Biochemist: The target is human double-stranded RNA-specific adenosine deaminase: MGSSHHHHHHSSGLVPRGSHMEQRILKFLEELGEGKATTAHDLSGKLGTPKKEINRVLYSLAKKGKLQKEAGTPALWKIAVSTQ

The starting antibody Fv, numbered sequentially along each chain, is: VH: EVQLVQSGAEVKKPGESLKISCKGSGYSITDAWIGWVRQMPGKGLEWMGIIDLEDSEIRYSPSFQGQVTISADKSITTAYLQWSSLKASDTAMYYCARWPDYEEREGGHWGQGTLVTVSS VL: DIVMTQTPLSSPVTLGQPASISCRSSQSLVASDGESDLYWLQQRPGQPPRLLIYEASKRASGVPDRFSGSGAGTDFTLKISRVEAEDVGVYYCMQDHGDEITFGGGTKVEIK

A model of the two together, with the target as the first chain:
Amino acid sequence: MGSSHHHHHHSSGLVPRGSHMEQRILKFLEELGEGKATTAHDLSGKLGTPKKEINRVLYSLAKKGKLQKEAGTPALWKIAVSTQ
Amino acid sequence: EVQLVQSGAEVKKPGESLKISCKGSGYSITDAWIGWVRQMPGKGLEWMGIIDLEDSEIRYSPSFQGQVTISADKSITTAYLQWSSLKASDTAMYYCARWPDYEEREGGHWGQGTLVTVSS
Amino acid sequence: DIVMTQTPLSSPVTLGQPASISCRSSQSLVASDGESDLYWLQQRPGQPPRLLIYEASKRASGVPDRFSGSGAGTDFTLKISRVEAEDVGVYYCMQDHGDEITFGGGTKVEIK
Repeated sequence: MGSSHHHHHHSSGLVPRGSHMEQRILKFLEELGEGKATTAHDLSGKLGTPKKEINRVLYSLAKKGKLQKEAGTPALWKIAVSTQ
Repeated sequence: EVQLVQSGAEVKKPGESLKISCKGSGYSITDAWIGWVRQMPGKGLEWMGIIDLEDSEIRYSPSFQGQVTISADKSITTAYLQWSSLKASDTAMYYCARWPDYEEREGGHWGQGTLVTVSS
Repeated sequence: DIVMTQTPLSSPVTLGQPASISCRSSQSLVASDGESDLYWLQQRPGQPPRLLIYEASKRASGVPDRFSGSGAGTDFTLKISRVEAEDVGVYYCMQDHGDEITFGGGTKVEIK
């Protein structure tokens, strides 16, 4: 059988991984102010979370259009502006 | 496109020092971790350590802590692996690799390898 | 650290027949986004390693669809549906979930 069924094996009570950290990062950046940006290093220190995990969430949020990455060394992150 | 170009093969004697390099190119390298991997002749892959090019944070495998020095020059996107005193048992192929690509999660940019031969 | 146990050590295969390689991690590799931090690498003779599979089941760019990865958590499988001569080499599983990156011991695929 080449086609797959959607499996409903998991408990419906579980929160997907990353949702809590996504909210923490978004809240921090929103509180920073419109147009303000910060680094993964700063987020790591402020949120008490390893930078590896911070970066994983930052890049995911950018893919979803929620954040903007400003290239550089270090890269800067801010809430995405709706410019479509 | 990201590319990793390593320095050329080395033939050395025990007790000599050596520093080999891994130069990256491409727009995404600035958020990259560069890892060093040893492969002894006929053997598997062994993790040696990683350096974050953004802040120069270094983490060594316990097996290699104190045995080598990892460093970088961010201005030319280059990572280094260095020995102060080579042993015959350091004879191996050494790879650098970009790790992981946070944007795509693919990872997998590997240098071509640097063969180090240490013999009397 | 996370220990990666890979089997078999060697997989001699007749051309056109399937090959199956197993990898087991000592800890769950599930990341915060629900994906497994498990990669499969191919190393052809005389060449650097090459990424085949990331996030346990996703093929990297340019990898033929005869390669497939499956599994989650701690148990993972790489399958080659129809082995070709160019598939000869050593295959490694690898994880980047923990503080260290670790590799499986490798599986040599060869034509018999």

Structural biologist: All structures here are modelled, so every effect on binding is a prediction, not a measurement.

Biochemist: The first trial combines VH E103D with VL S32G, D33P and G98L. The original residues touch the target's Tyr59, Glu53, Arg56 (faintly) and Lys52, respectively. How does the variant fare?

Structural biologist: It is predicted to fare worse than the start. No reliable pose emerges, so contacts cannot explain why.

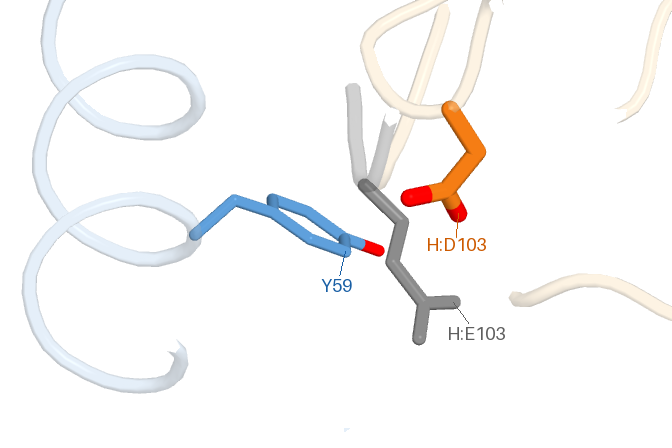
VH E103D beside Tyr59, with the old side chain gray, the new one orange and the target blue. Here and below, any dashes link polar atoms that lie close in one sampled model; the description keeps to bonds found in a majority of the models.

Biochemist: VL Ser32 hydrogen-bonds to target Glu53. Would S32H make a stronger or weaker candidate?

Structural biologist: Neither; predicted binding is about equal, so the parent sequence stays. Histidine packs against Glu53, perhaps offsetting the lost hydrogen bond.

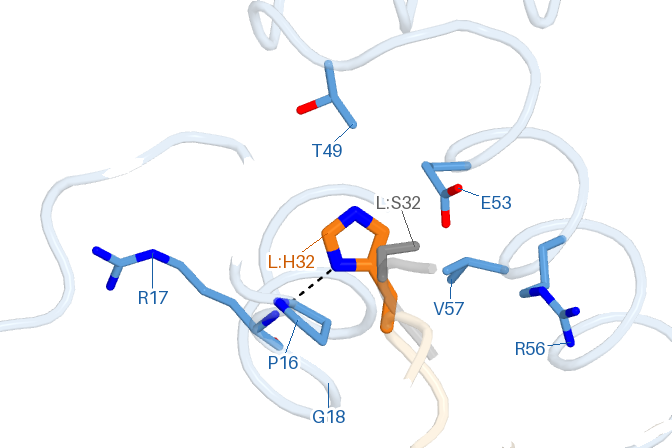
VL S32H near target Arg17, Glu53 and Arg56.

Biochemist: Take VH W33Q, E57D, Y102W and E103P. The first two positions lack steady contacts, Tyr102 lies against target Asn55 and Tyr59, and Glu103 against Tyr59. Is the binder less effective?

Structural biologist: No, more effective by prediction, and this becomes the parent sequence. VH Trp102 adds target Arg56 to its contacts, Pro103 keeps Tyr59, Asp57 grazes Lys51, and Gln33 stays unengaged. The pose shifts, pairing VH Asp101 with target Lys52 and parting VH Asp31 from Tyr59. The broader ring and a stiffer loop may help, but no mutation is isolated.

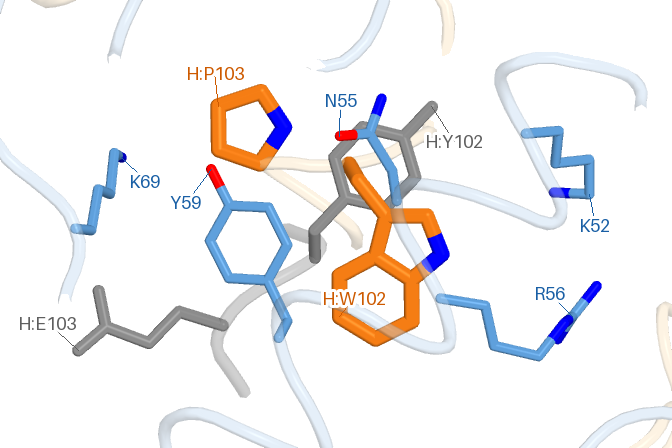
VH Y102W and E103P with target Asn55, Arg56 and Tyr59.

Biochemist: VL Asp96 packs against target Lys52 and forms a salt bridge with it. How does D96G compare?

Structural biologist: Worse, in the prediction, with no dependable pose. Glycine removes the lysine's charge partner and may also loosen CDR-L3.

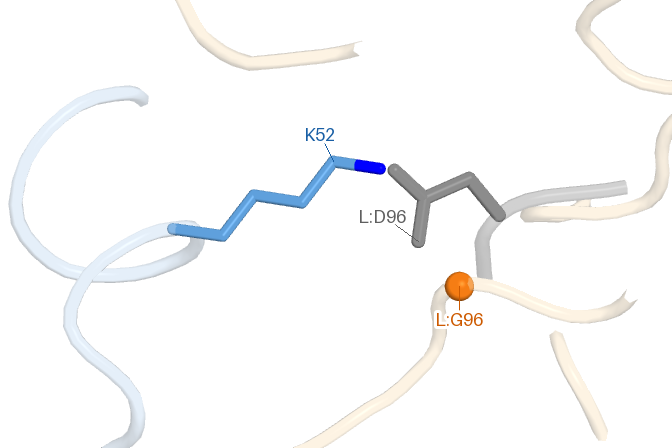
VL D96G beside target Lys52.

Biochemist: VH D52E and D101I alter salt bridges to target Lys51 and Lys52, while VL A31L and D96I alter contacts with Arg56 and Lys52. Stronger or weaker together?

Structural biologist: Far weaker, the model suggests. The pose is unresolved, but replacing two acids around Lys52 with hydrocarbon plausibly leaves its charge unbalanced.

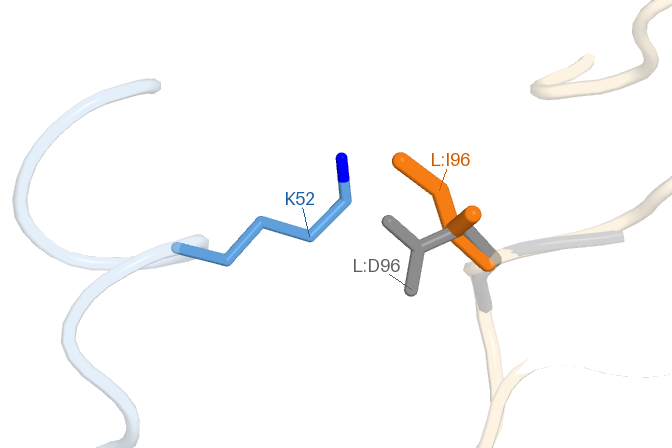
VL D96I by target Lys52, laid onto the parent's pose.

Biochemist: Do VH D52Q and W102T make the binder less effective? The aspartate pairs with target Lys51, and the tryptophan covers Asn55, Arg56 and Tyr59.

Structural biologist: Yes, far less effective as computed, without a trustworthy pose. Losing the charge, the broad ring or both could be responsible.

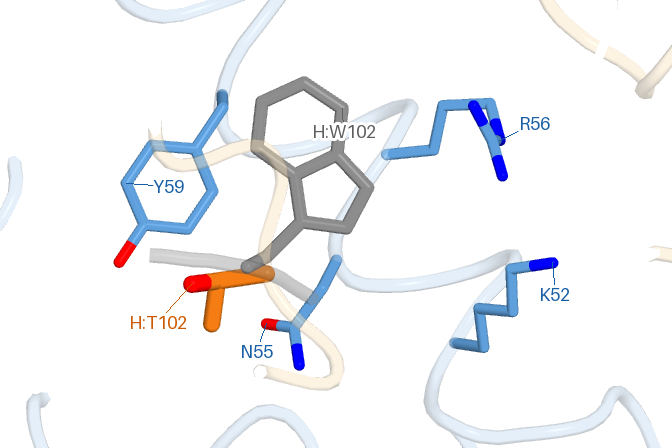
VH W102T with target Asn55, Arg56 and Tyr59.

Biochemist: How about VH T30S and E54M with VL A31E and D33T? VH Thr30 brushes target Thr73, VH Glu54 meets Pro74 and hydrogen-bonds to Ala75's backbone, and both VL residues touch Arg56, Asp33 through a salt bridge.

Structural biologist: Predicted binding is worse, and placement is uncertain. Methionine cannot reproduce glutamate's hydrogen bonding, which is one possible cause among several.

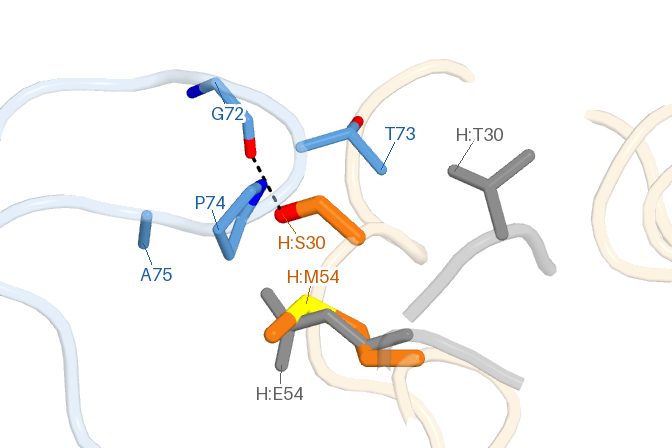
VH E54M and T30S along target Gly72 to Ala75.

Biochemist: VH D52W and VL D37Q replace acids paired with target Lys51 and Arg56. A stronger or weaker candidate?

Structural biologist: Weaker, it seems from the model, which settles on no pose. Neither replacement can form a salt bridge, and tryptophan may crowd the site.

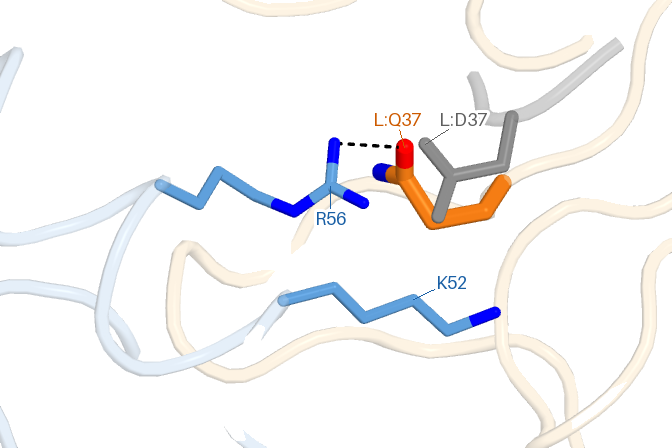
VL D37Q near target Lys52 and Arg56.

Biochemist: VH Trp102 rests on target Asn55, Arg56 and Tyr59, and VL Ala31 on Arg56. Do VH W102L and VL A31Q reduce effectiveness?

Structural biologist: Yes, predicted binding falls. There is no clear pose, though leucine probably covers less of that helix than tryptophan.

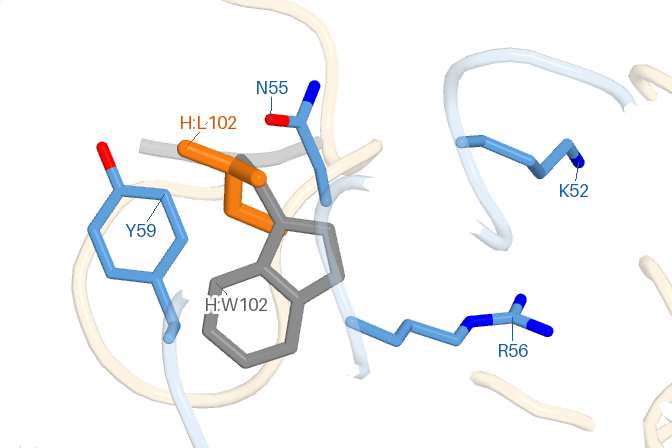
VH W102L with target Asn55, Arg56 and Tyr59.

Biochemist: VH Gly107 has no steady contact, and VL Ala31 touches target Arg56. How does VH G107E with VL A31W fare?

Structural biologist: Better by prediction, so both join the parent sequence. VL Trp31 spreads over target Glu53, Arg56, Arg17 and Gly18, while VH Glu107 stays unengaged. In the shifted pose, VL Ser32 also meets Arg17 and Gly18, and VH Asp101 leaves Lys52. Added packing may explain the gain, but the mutations come together, and target Arg17 and Gly18 belong to an apparent expression tag.

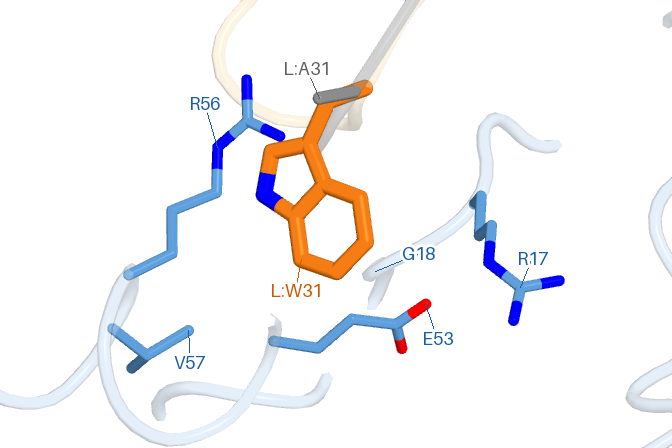
VL A31W with target Arg17, Gly18, Glu53 and Arg56, the old binder laid onto the new pose.

Biochemist: VL Asp33 forms a salt bridge with target Arg56. Would D33N be stronger or weaker?

Structural biologist: Stronger, as modelled, and it is carried forward. Asparagine holds no steady contact, but the binder shifts. VH Asp31 and Asp57 gain salt bridges to target Lys69 and Lys51, while VH Glu54 loses Lys51 and VH Trp102 leaves Arg56. The benefit seems indirect, since the local contacts don't explain it.

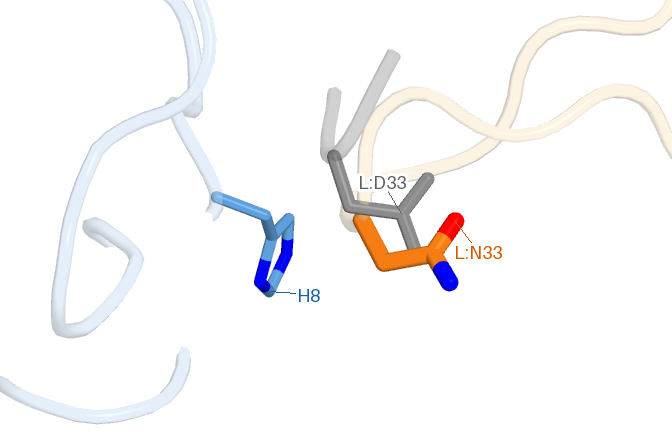
VL D33N with target His8, the old binder laid onto the new pose.

Biochemist: Does VH E54L with VL W31A, Y39W and G98N impair binding? VH Glu54 holds target Pro74 and Ala75. In VL, Trp31 covers Glu53 and Arg56, Tyr39 skims Arg56, and Gly98's backbone hydrogen-bonds to Lys52.

Structural biologist: Yes, greatly, according to the prediction. No convincing pose remains. Losing both a hydrogen-bonding group and a large ring may contribute.

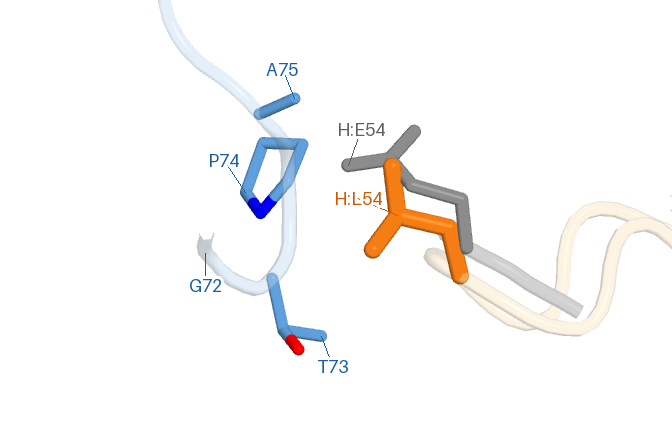
VH E54L by target Pro74 and Ala75, laid onto the parent's pose.

Biochemist: How does VH R105G fare with VL Y39K, D96A and G98E? VH Arg105 and VL Tyr39 neighbor target Arg56, VL Asp96 pairs with Lys52 and Arg56, and VL Gly98 bonds to Lys52.

Structural biologist: It is expected to fare far worse, and cannot be placed reliably. Removing the arginine might ease repulsion, but the variant also puts a lysine near Arg56 and removes an acid there.

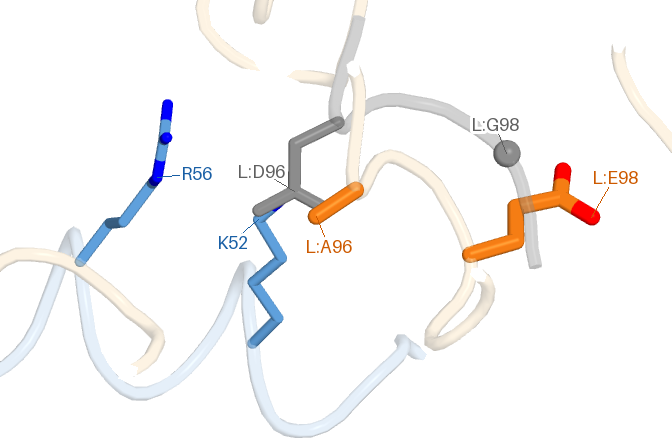
VL D96A and G98E with target Lys52 and Arg56.

Biochemist: Now VL G34L, Y39K, D96E and G98P. Gly34 has no stable contact, and the others meet target Lys52 or Arg56 as before. Stronger or weaker?

Structural biologist: Far weaker by prediction, with the pose undetermined. Glutamate keeps the charge, so its extra length, a proline-distorted backbone or the added lysine might be at fault.

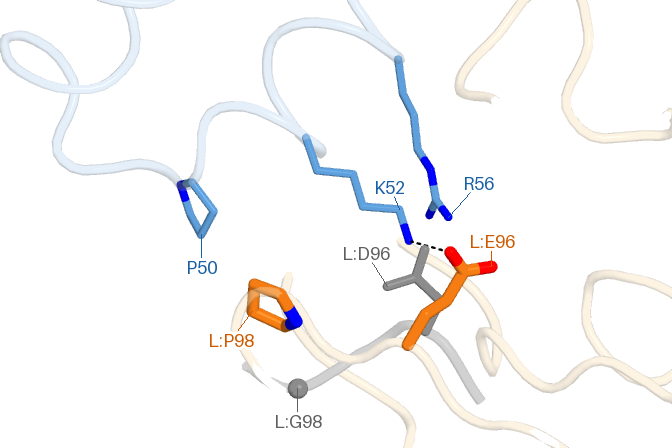
VL D96E and G98P with target Pro50, Lys52 and Arg56.

Biochemist: Do VH E54T, D57Y and D101Q with VL D96E lessen effectiveness? In order, those acids engage the target's Pro74 and Ala75, Lys51, Arg56, and both Lys52 and Arg56.

Structural biologist: Yes, computed binding is far poorer, and no pose is credible. Removing three acids probably suits this basic surface badly.

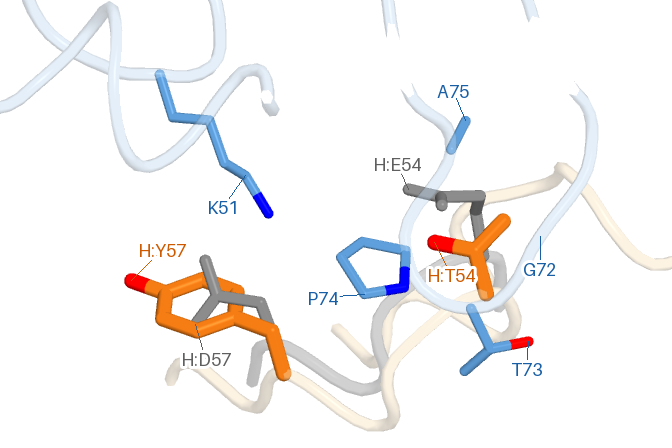
VH E54T and D57Y near target Lys51, Pro74 and Ala75, laid onto the parent's pose.

Biochemist: VL Trp31 lies across target Glu53 and Arg56. How does W31G alone fare?

Structural biologist: Far worse, in the model. Glycine scarcely reaches Arg56, and the pose shifts, with VH Asp101 trading target Arg56 for Lys52. This single mutation suggests that the large ring helps seat the binder.

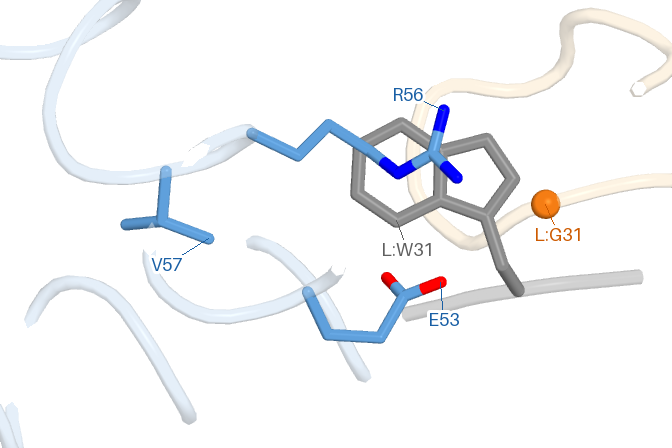
VL W31G with target Glu53, Arg56 and Val57.

Biochemist: Which design is best overall?

Structural biologist: The one carrying VH W33Q, E57D, Y102W, E103P and G107E with VL A31W and D33N. It is predicted to bind far better than the start, with moderate confidence in its interface: VH: EVQLVQSGAEVKKPGESLKISCKGSGYSITDAQIGWVRQMPGKGLEWMGIIDLEDSDIRYSPSFQGQVTISADKSITTAYLQWSSLKASDTAMYYCARWPDWPEREEGHWGQGTLVTVSS VL: DIVMTQTPLSSPVTLGQPASISCRSSQSLVWSNGESDLYWLQQRPGQPPRLLIYEASKRASGVPDRFSGSGAGTDFTLKISRVEAEDVGVYYCMQDHGDEITFGGGTKVEIK

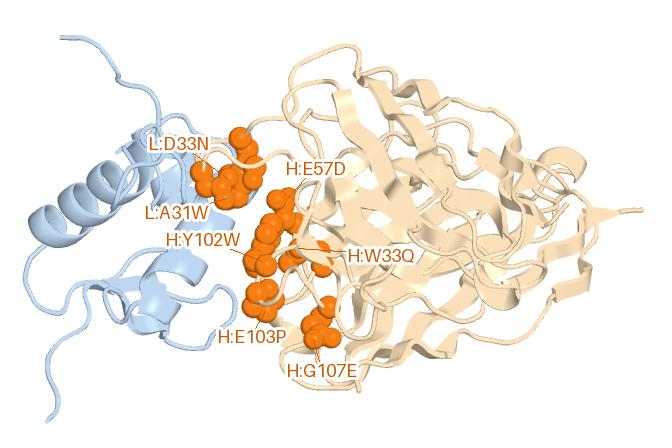
The final complex, with the target pale blue, the binder pale orange and the changed side chains as orange spheres.

Biochemist: What does this target want from a binder?

Structural biologist: The predictions favor acids facing its basic residues: VH Asp52, Asp55 and Asp57 at Lys51, VH Asp31 at Lys69, VH Glu104 at Lys63, VH Asp101 and VL Asp37 at Arg56, and VL Asp96 at both Lys52 and Arg56. They also favor tryptophans at VL 31 and VH 102 against the target's helix, VH Pro103 on Tyr59, VH Glu54 at Pro74 and Ala75, and the backbone of VL 96 to 98 holding Lys52.

They argue against shrinking those rings, replacing VL Gly98 or stripping those acids, though only VL Trp31 and Asp96 are backed by single mutations. Not every salt bridge is worth keeping, since neutral asparagine is favored at VL 33.